# Mutating a nanobody against a Chondromyces protein

The target is a putative restriction endonuclease domain-containing protein from Chondromyces apiculatus DSM 436, possibly just one domain of it.

Target sequence: MGDPAKKRATYADLEAVPEHLVAELSAGVGHTFPRPASPQCRAAGRLCMTVGPPFDMGSGGPGGWHIYVEPELHLGEDVLVPDLAGWRRERGPQMPRAPFFTLPPDWVCEFLSRSMVAEDFYRKVSVYEAAGVTWLWYIEPTMQALDVYHLGPQKRWTLQMRIQDVTTVRAPPFDAVALDLTALWEGLADEAPGGG

The site spans helices, strands and a loop, mixing aromatic and aliphatic side chains with charged ones. The binder was a 118-residue nanobody.

Starting design: QVQLQESGGGLVQAGGSLRLSCAASAANLSDSFNGWYRQAPGKERAAAAAATRFGSTYAADSVKGRFTISRDNAKNTVYLQMNSLKPEDTAVYYCAALLLTNDIREYWGQGTQVTVSS

Computed backbone of the complex, before any changes:
Amino acid sequence: MGDPAKKRATYADLEAVPEHLVAELSAGVGHTFPRPASPQCRAAGRLCMTVGPPFDMGSGGPGGWHIYVEPELHLGEDVLVPDLAGWRRERGPQMPRAPFFTLPPDWVCEFLSRSMVAEDFYRKVSVYEAAGVTWLWYIEPTMQALDVYHLGPQKRWTLQMRIQDVTTVRAPPFDAVALDLTALWEGLADEAPGGG
Amino acid sequence: QVQLQESGGGLVQAGGSLRLSCAASAANLSDSFNGWYRQAPGKERAAAAAATRFGSTYAADSVKGRFTISRDNAKNTVYLQMNSLKPEDTAVYYCAALLLTNDIREYWGQGTQVTVSS
């Protein structure tokens, strides 16, 4: 039995977590989550297929990005796994050989899942803010909602765009192309196990 | 300044019910994640229930099926309906709001004591 002040979690503690769970570390505390249910997993995949071609591959858009699914980020002492993240190529054109990134992404995307509570969301966005991540997308797929935040000059999140029930959008940082979000919203139902 | 004020705590017998309220001033809760957290004696503060700004709700496994968070945007108030209370639910209950506006910030109430007697 350890004193919490003496038992700050480390990356080694995360490595001991069973591989079927997602493990994160922030403020010296480890957090584990189940992998997303099929509808959320499908929504994340469809978003990747929407943003990736024009912005990672340059097909139908300007390119200039590297887009990753569930990259493990080491931001100072914190370890987070966003649903998607992106780097502009000029900042990190080369895939790292380690299984994680230490360079903060330019864009992160977080899907709300049934395992994420408000404290978990605030914890994650606070880490991204401190690390200097430039763009944050927060998506609640069952409500067809997307919030876009930009990290302002004073390192505070500024709401740039809030949409709901919209199929086509020019959403920063990917506003060079009108993104068709129809597939992202199709057939999704939030699984609410006894919560409401 | 943003303030959250909890009410509705008190002493209740096991098996009973309480409804906690959290009224907000100087902020609109319709633009927030809302949560109820609790801290039992000698334990760390832990989430009990939460709601997104769109109304999706979550509850910790230990209270699932017994506690329900809800929000009344017209009254700018968040509620925690606590049913089938057990002695282990005894704790100080805190309301929290994460405002999702042009400056994402978290605010906390002072807490309200809930005591469940056997």

Numbering runs sequentially along each chain, without an antibody scheme. All structures and binding effects were predicted from modelled interfaces, and none was measured. Each step mutated the current lead, the best design up to that point, and was compared with it.

## Step 1: D31S, Y58W and D103L

The binder's D31 and D103 formed salt bridges with target R162 and R156, while its Y58 lay against S113 and R114. With D31S, Y58W and D103L together, predicted affinity fell sharply. No reliable pose emerged. Removing the acidic partners of R162 and R156 may have hurt, but no single mutation could be blamed.

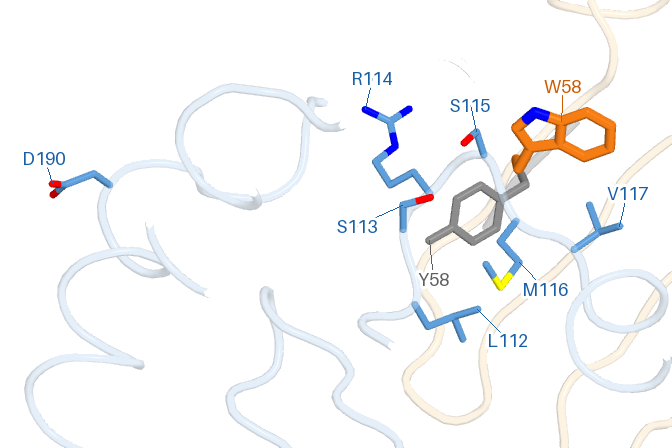
Y58W near target S113, R114 and V117, with the old side chain gray, the new one orange and target residues blue. Dashes in these pictures mark polar contacts in a single prediction; the discussion ignores those that don't recur across predictions.

## Step 2: N102Y

In CDR3, N102 hydrogen-bonded to the backbone of target L159. The outcome of N102Y was a predicted loss of binding. Tyrosine only grazed W157, T158 and L159, suggesting that its ring was a poor substitute for a small amide reaching the backbone.

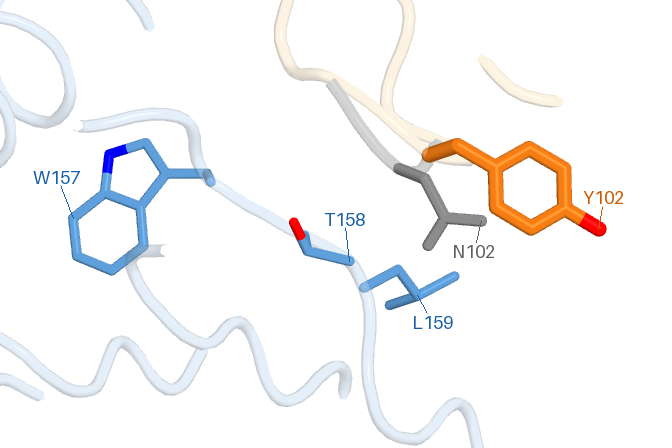
N102Y beside target W157, T158 and L159.

## Step 3: T101M

The binder's T101 made only glancing contact with target Y149, W157 and L159. T101M was predicted to impair binding. Methionine merely brushed L159, and binder Y58 lost hold of S113. The longer side chain apparently found nothing to fill, though the contacts offered no clear explanation.

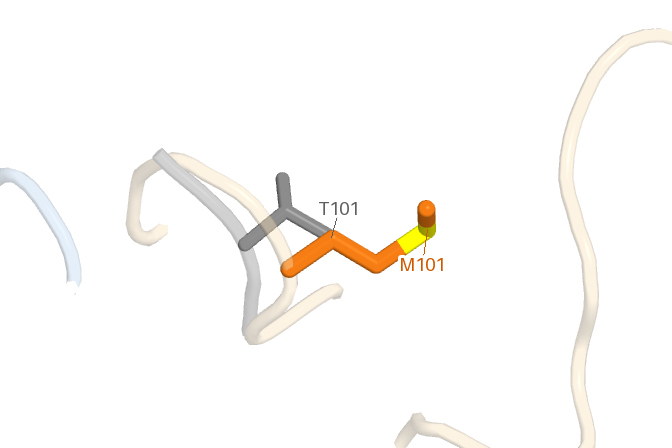
T101M, with no target residue near enough to draw.

## Step 4: R53W

R53, in CDR2, paired with target D147 and rested against R162 despite their like charges. With R53W, affinity was expected to decrease. The complex could not be modelled with confidence, but tryptophan cannot form a salt bridge, so losing the D147 pairing was a plausible cause.

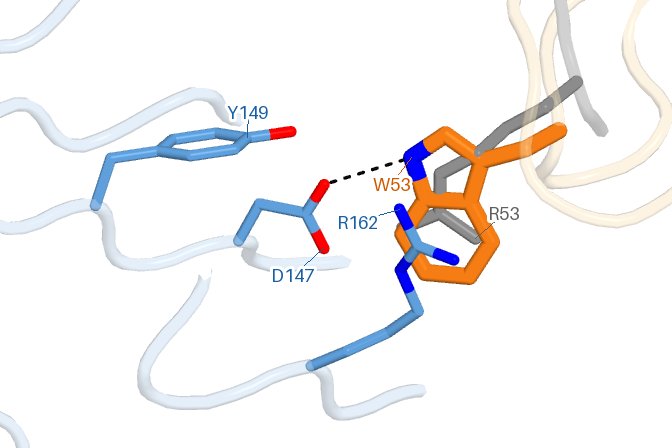
R53W near target D147, Y149 and R162.

## Step 5: E106L

E106, in CDR3, leaned on target Y122. The outcome of E106L was a computed gain in binding. Leucine touched both Y122 and E119, and binder W108 also reached E119, although Y58 lost S113 and R114. Replacing an acid near E119 with a nonpolar side chain likely eased repulsion and improved packing. This became the current lead.

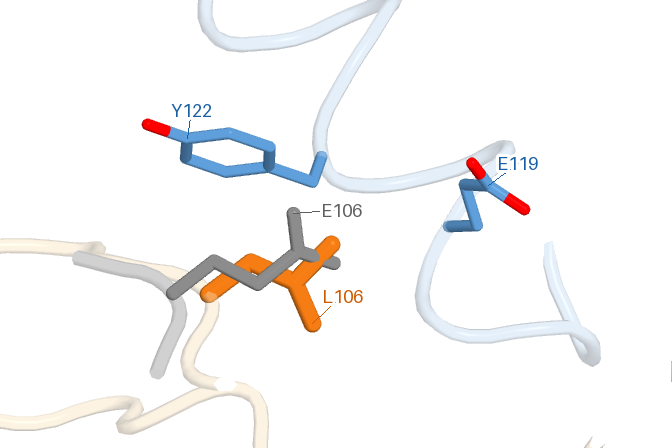
E106L beside target E119 and Y122.

## Step 6: I104V

The binder's I104 nestled among target Y122, V125, Y149 and W157. I104V weakened the modelled binding. Valine kept Y149 and W157 but lost Y122 and V125. One carbon shorter, it seemed unable to span this hydrophobic patch from strands to helix.

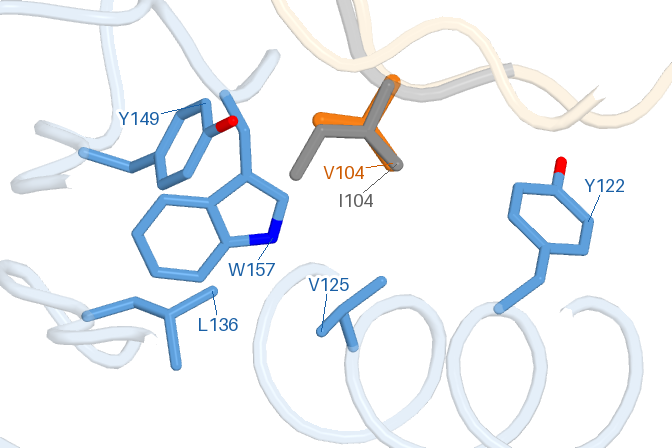
I104V among target Y122, V125, L136, Y149 and W157.

## Step 7: L98V

L98, in CDR3, sat against target A118, F121 and Y122. With L98V, predicted affinity increased. Valine kept A118 and F121 but let go of Y122, and a few other binder contacts disappeared too. Those losses did not explain the gain; perhaps the compact side chain fitted with less strain. L98V joined E106L in the current lead.

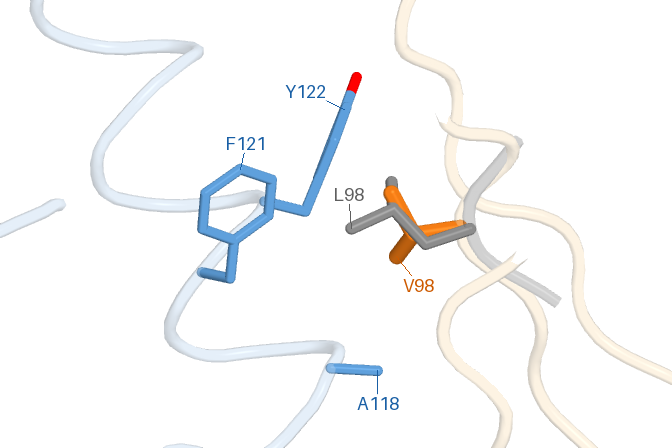
L98V against target A118, F121 and Y122.

## Step 8: T101D, N102Y and L106R

Binder T101 lay at the fringe of the interface, N102 bonded to the target's L159 backbone, and L106 touched Y122. The outcome of T101D, N102Y and L106R was a large predicted loss of binding. D101 made little contact, Y102 bonded to L159 through its own backbone, and R106 formed a salt bridge with E119, while binder Y37 lost its hydrogen bond to that residue. N102Y had been unfavorable alone, but each mutation's share here was unknown.

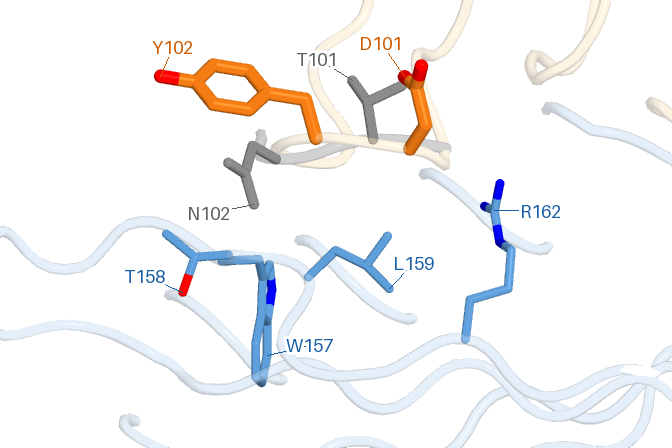
N102Y and T101D near target W157, T158, L159 and R162.

## Step 9: Y58F

In the current lead, Y58 of CDR2 rested on target V117. Y58F made no real difference to predicted binding. Phenylalanine kept the same contact, suggesting that the hydroxyl was dispensable. The current lead retained tyrosine.

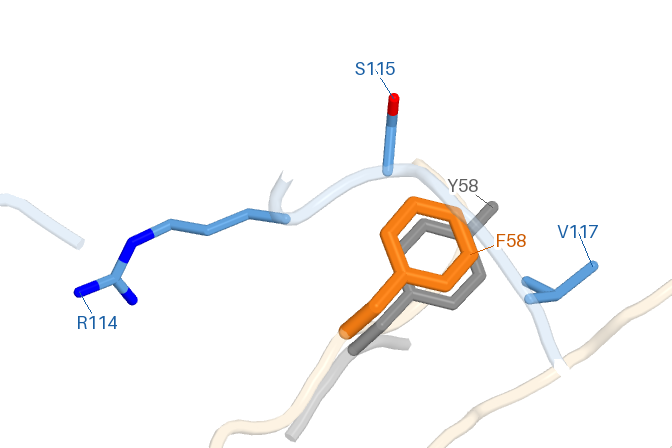
Y58F near target R114, S115 and V117.

## Step 10: L100W

The binder's L100 touched target F121, and its backbone hydrogen-bonded to Y149 and R162. With L100W, computed affinity dropped steeply. Tryptophan lay against Y149, giving up F121 and the hydrogen bonds, and binder D103 lost its salt bridge to R156. The bulky ring probably pushed CDR3 out of position.

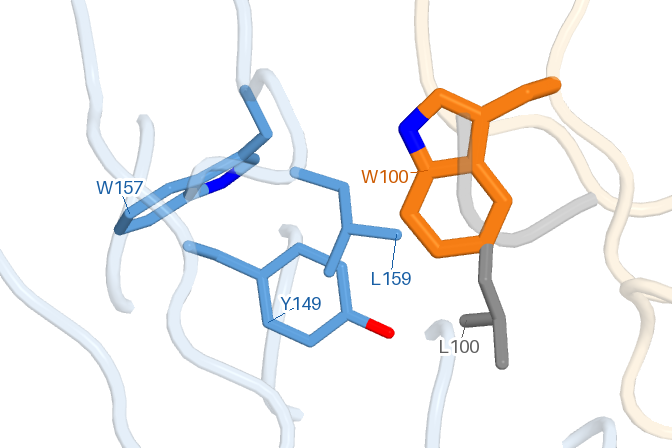
L100W near target Y149, W157 and L159, with the old binder laid onto the new pose.

## Step 11: L106A

Binder L106 was in contact with target Y122. The outcome of L106A was weaker predicted binding. Alanine still touched Y122, but binder V98 lost F121. Leucine's larger nonpolar surface therefore seemed to contribute something beyond the removal of the original charge.

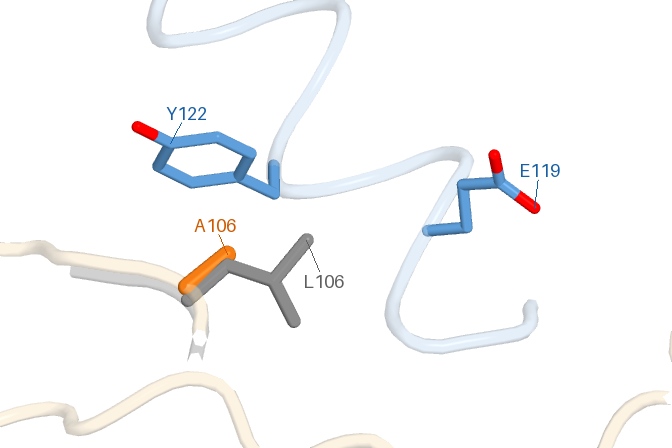
L106A beside target E119 and Y122.

## Step 12: Y58I

The binder's Y58 still lay on target V117. Y58I was predicted to reduce binding. Isoleucine lost V117 and only skimmed M116. Since phenylalanine had been tolerated, a flat six-membered ring seemed to reach this loop better than a shorter, branched side chain.

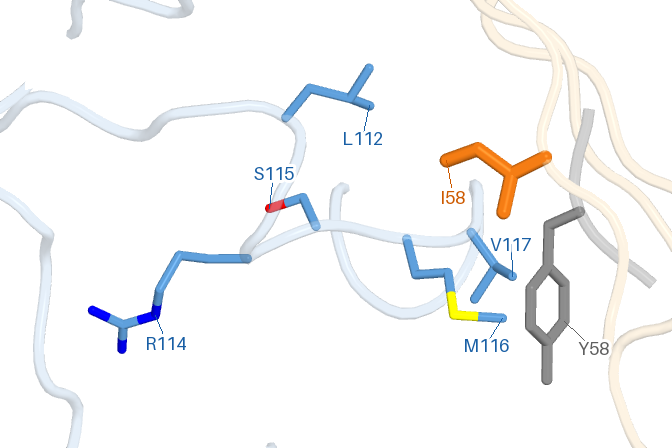
Y58I near target L112, M116 and V117.

## Step 13: D31M

D31, in CDR1, formed a salt bridge with target R162. With D31M, affinity was predicted to fall. Methionine touched the arginine without balancing its charge, and binder R53 no longer packed against it. The aspartate may have both held R162 and made the nearby R53 easier to accommodate.

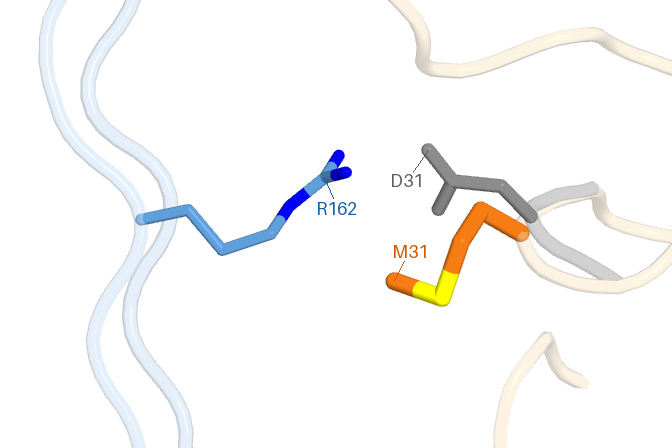
D31M beside target R162.

## Step 14: F33N, S56I and Y58F

Binder F33 touched target L112, V117, A118 and F121, S56 had no consistent contact, and Y58 rested on V117. The outcome of F33N, S56I and Y58F was a predicted gain in binding. N33 hydrogen-bonded to Y138 and the V117 backbone, I56 settled against E140 and M143, and F58 stayed on V117. Y58F alone had changed little, so the new polar bonds, the added packing or both were the likely source. All three were carried into the current lead.

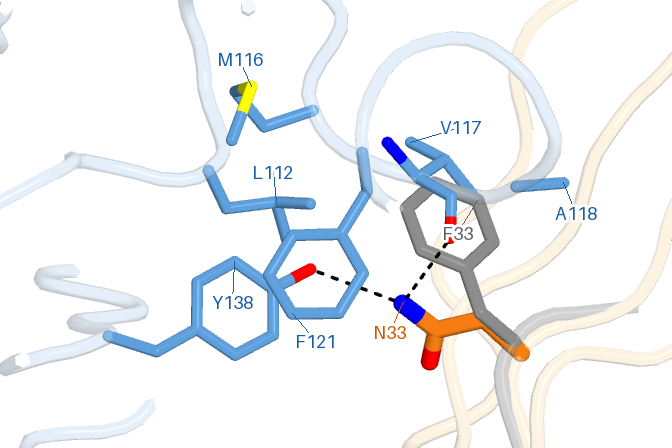
F33N among target L112, V117, A118, F121 and Y138.

## Step 15: I56L, N102L and L106K

Binder I56 touched target E140 and M143, N102 bonded to the L159 backbone, and L106 contacted E119 and Y122. Together, I56L, N102L and L106K were expected to impair binding severely. L56 lost M143, L102 bonded to L159 through its own backbone, and K106 paired with E119. Binder V98 also slipped off A118 and F121. As in step 8, a new salt bridge apparently could not offset the other changes, whose effects were inseparable.

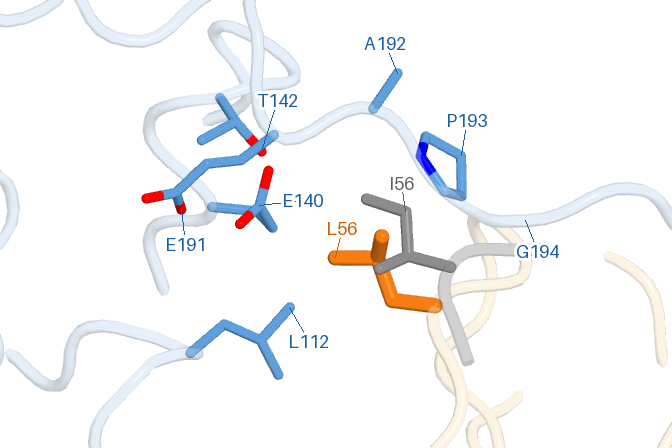
I56L near target L112, E140 and T142.

## The final design

The best design came from step 14 and carried F33N, S56I, Y58F, L98V and E106L. Its interface was modelled confidently, and it was predicted to bind far better than the start.

Final design: QVQLQESGGGLVQAGGSLRLSCAASAANLSDSNNGWYRQAPGKERAAAAAATRFGITFAADSVKGRFTISRDNAKNTVYLQMNSLKPEDTAVYYCAAVLLTNDIRLYWGQGTQVTVSS

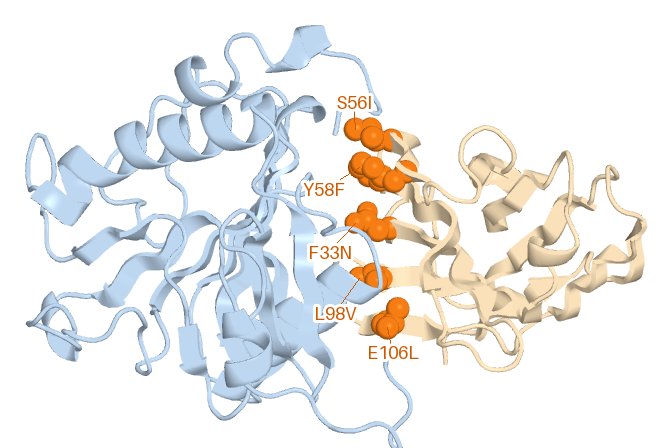
The final complex, with the target pale blue, the binder pale orange and side chains that differ from the start as orange spheres.

## What this target wants from a binder

The predictions favored closely sized nonpolar side chains in CDR3: valine at 98 and leucine at 100 against target F121, isoleucine at 104 between V125 and W157, and leucine at 106 over E119 and Y122. Binder position 58 suited tyrosine or phenylalanine against target V117.

Around that core, they favored keeping binder D31 opposite R162, R53 opposite D147 and N102 at the L159 backbone. D103 also paired with target R156, though it was never mutated alone. Asparagine at 33 and isoleucine at 56 were supported only as part of a combination.

The models argued against tryptophan at 53 or 100, methionine at 31 or 101, tyrosine at 102, isoleucine at 58, and trimming 104 or 106. Positive charge at 106 appeared only in combinations that fared poorly, despite pairing with target E119.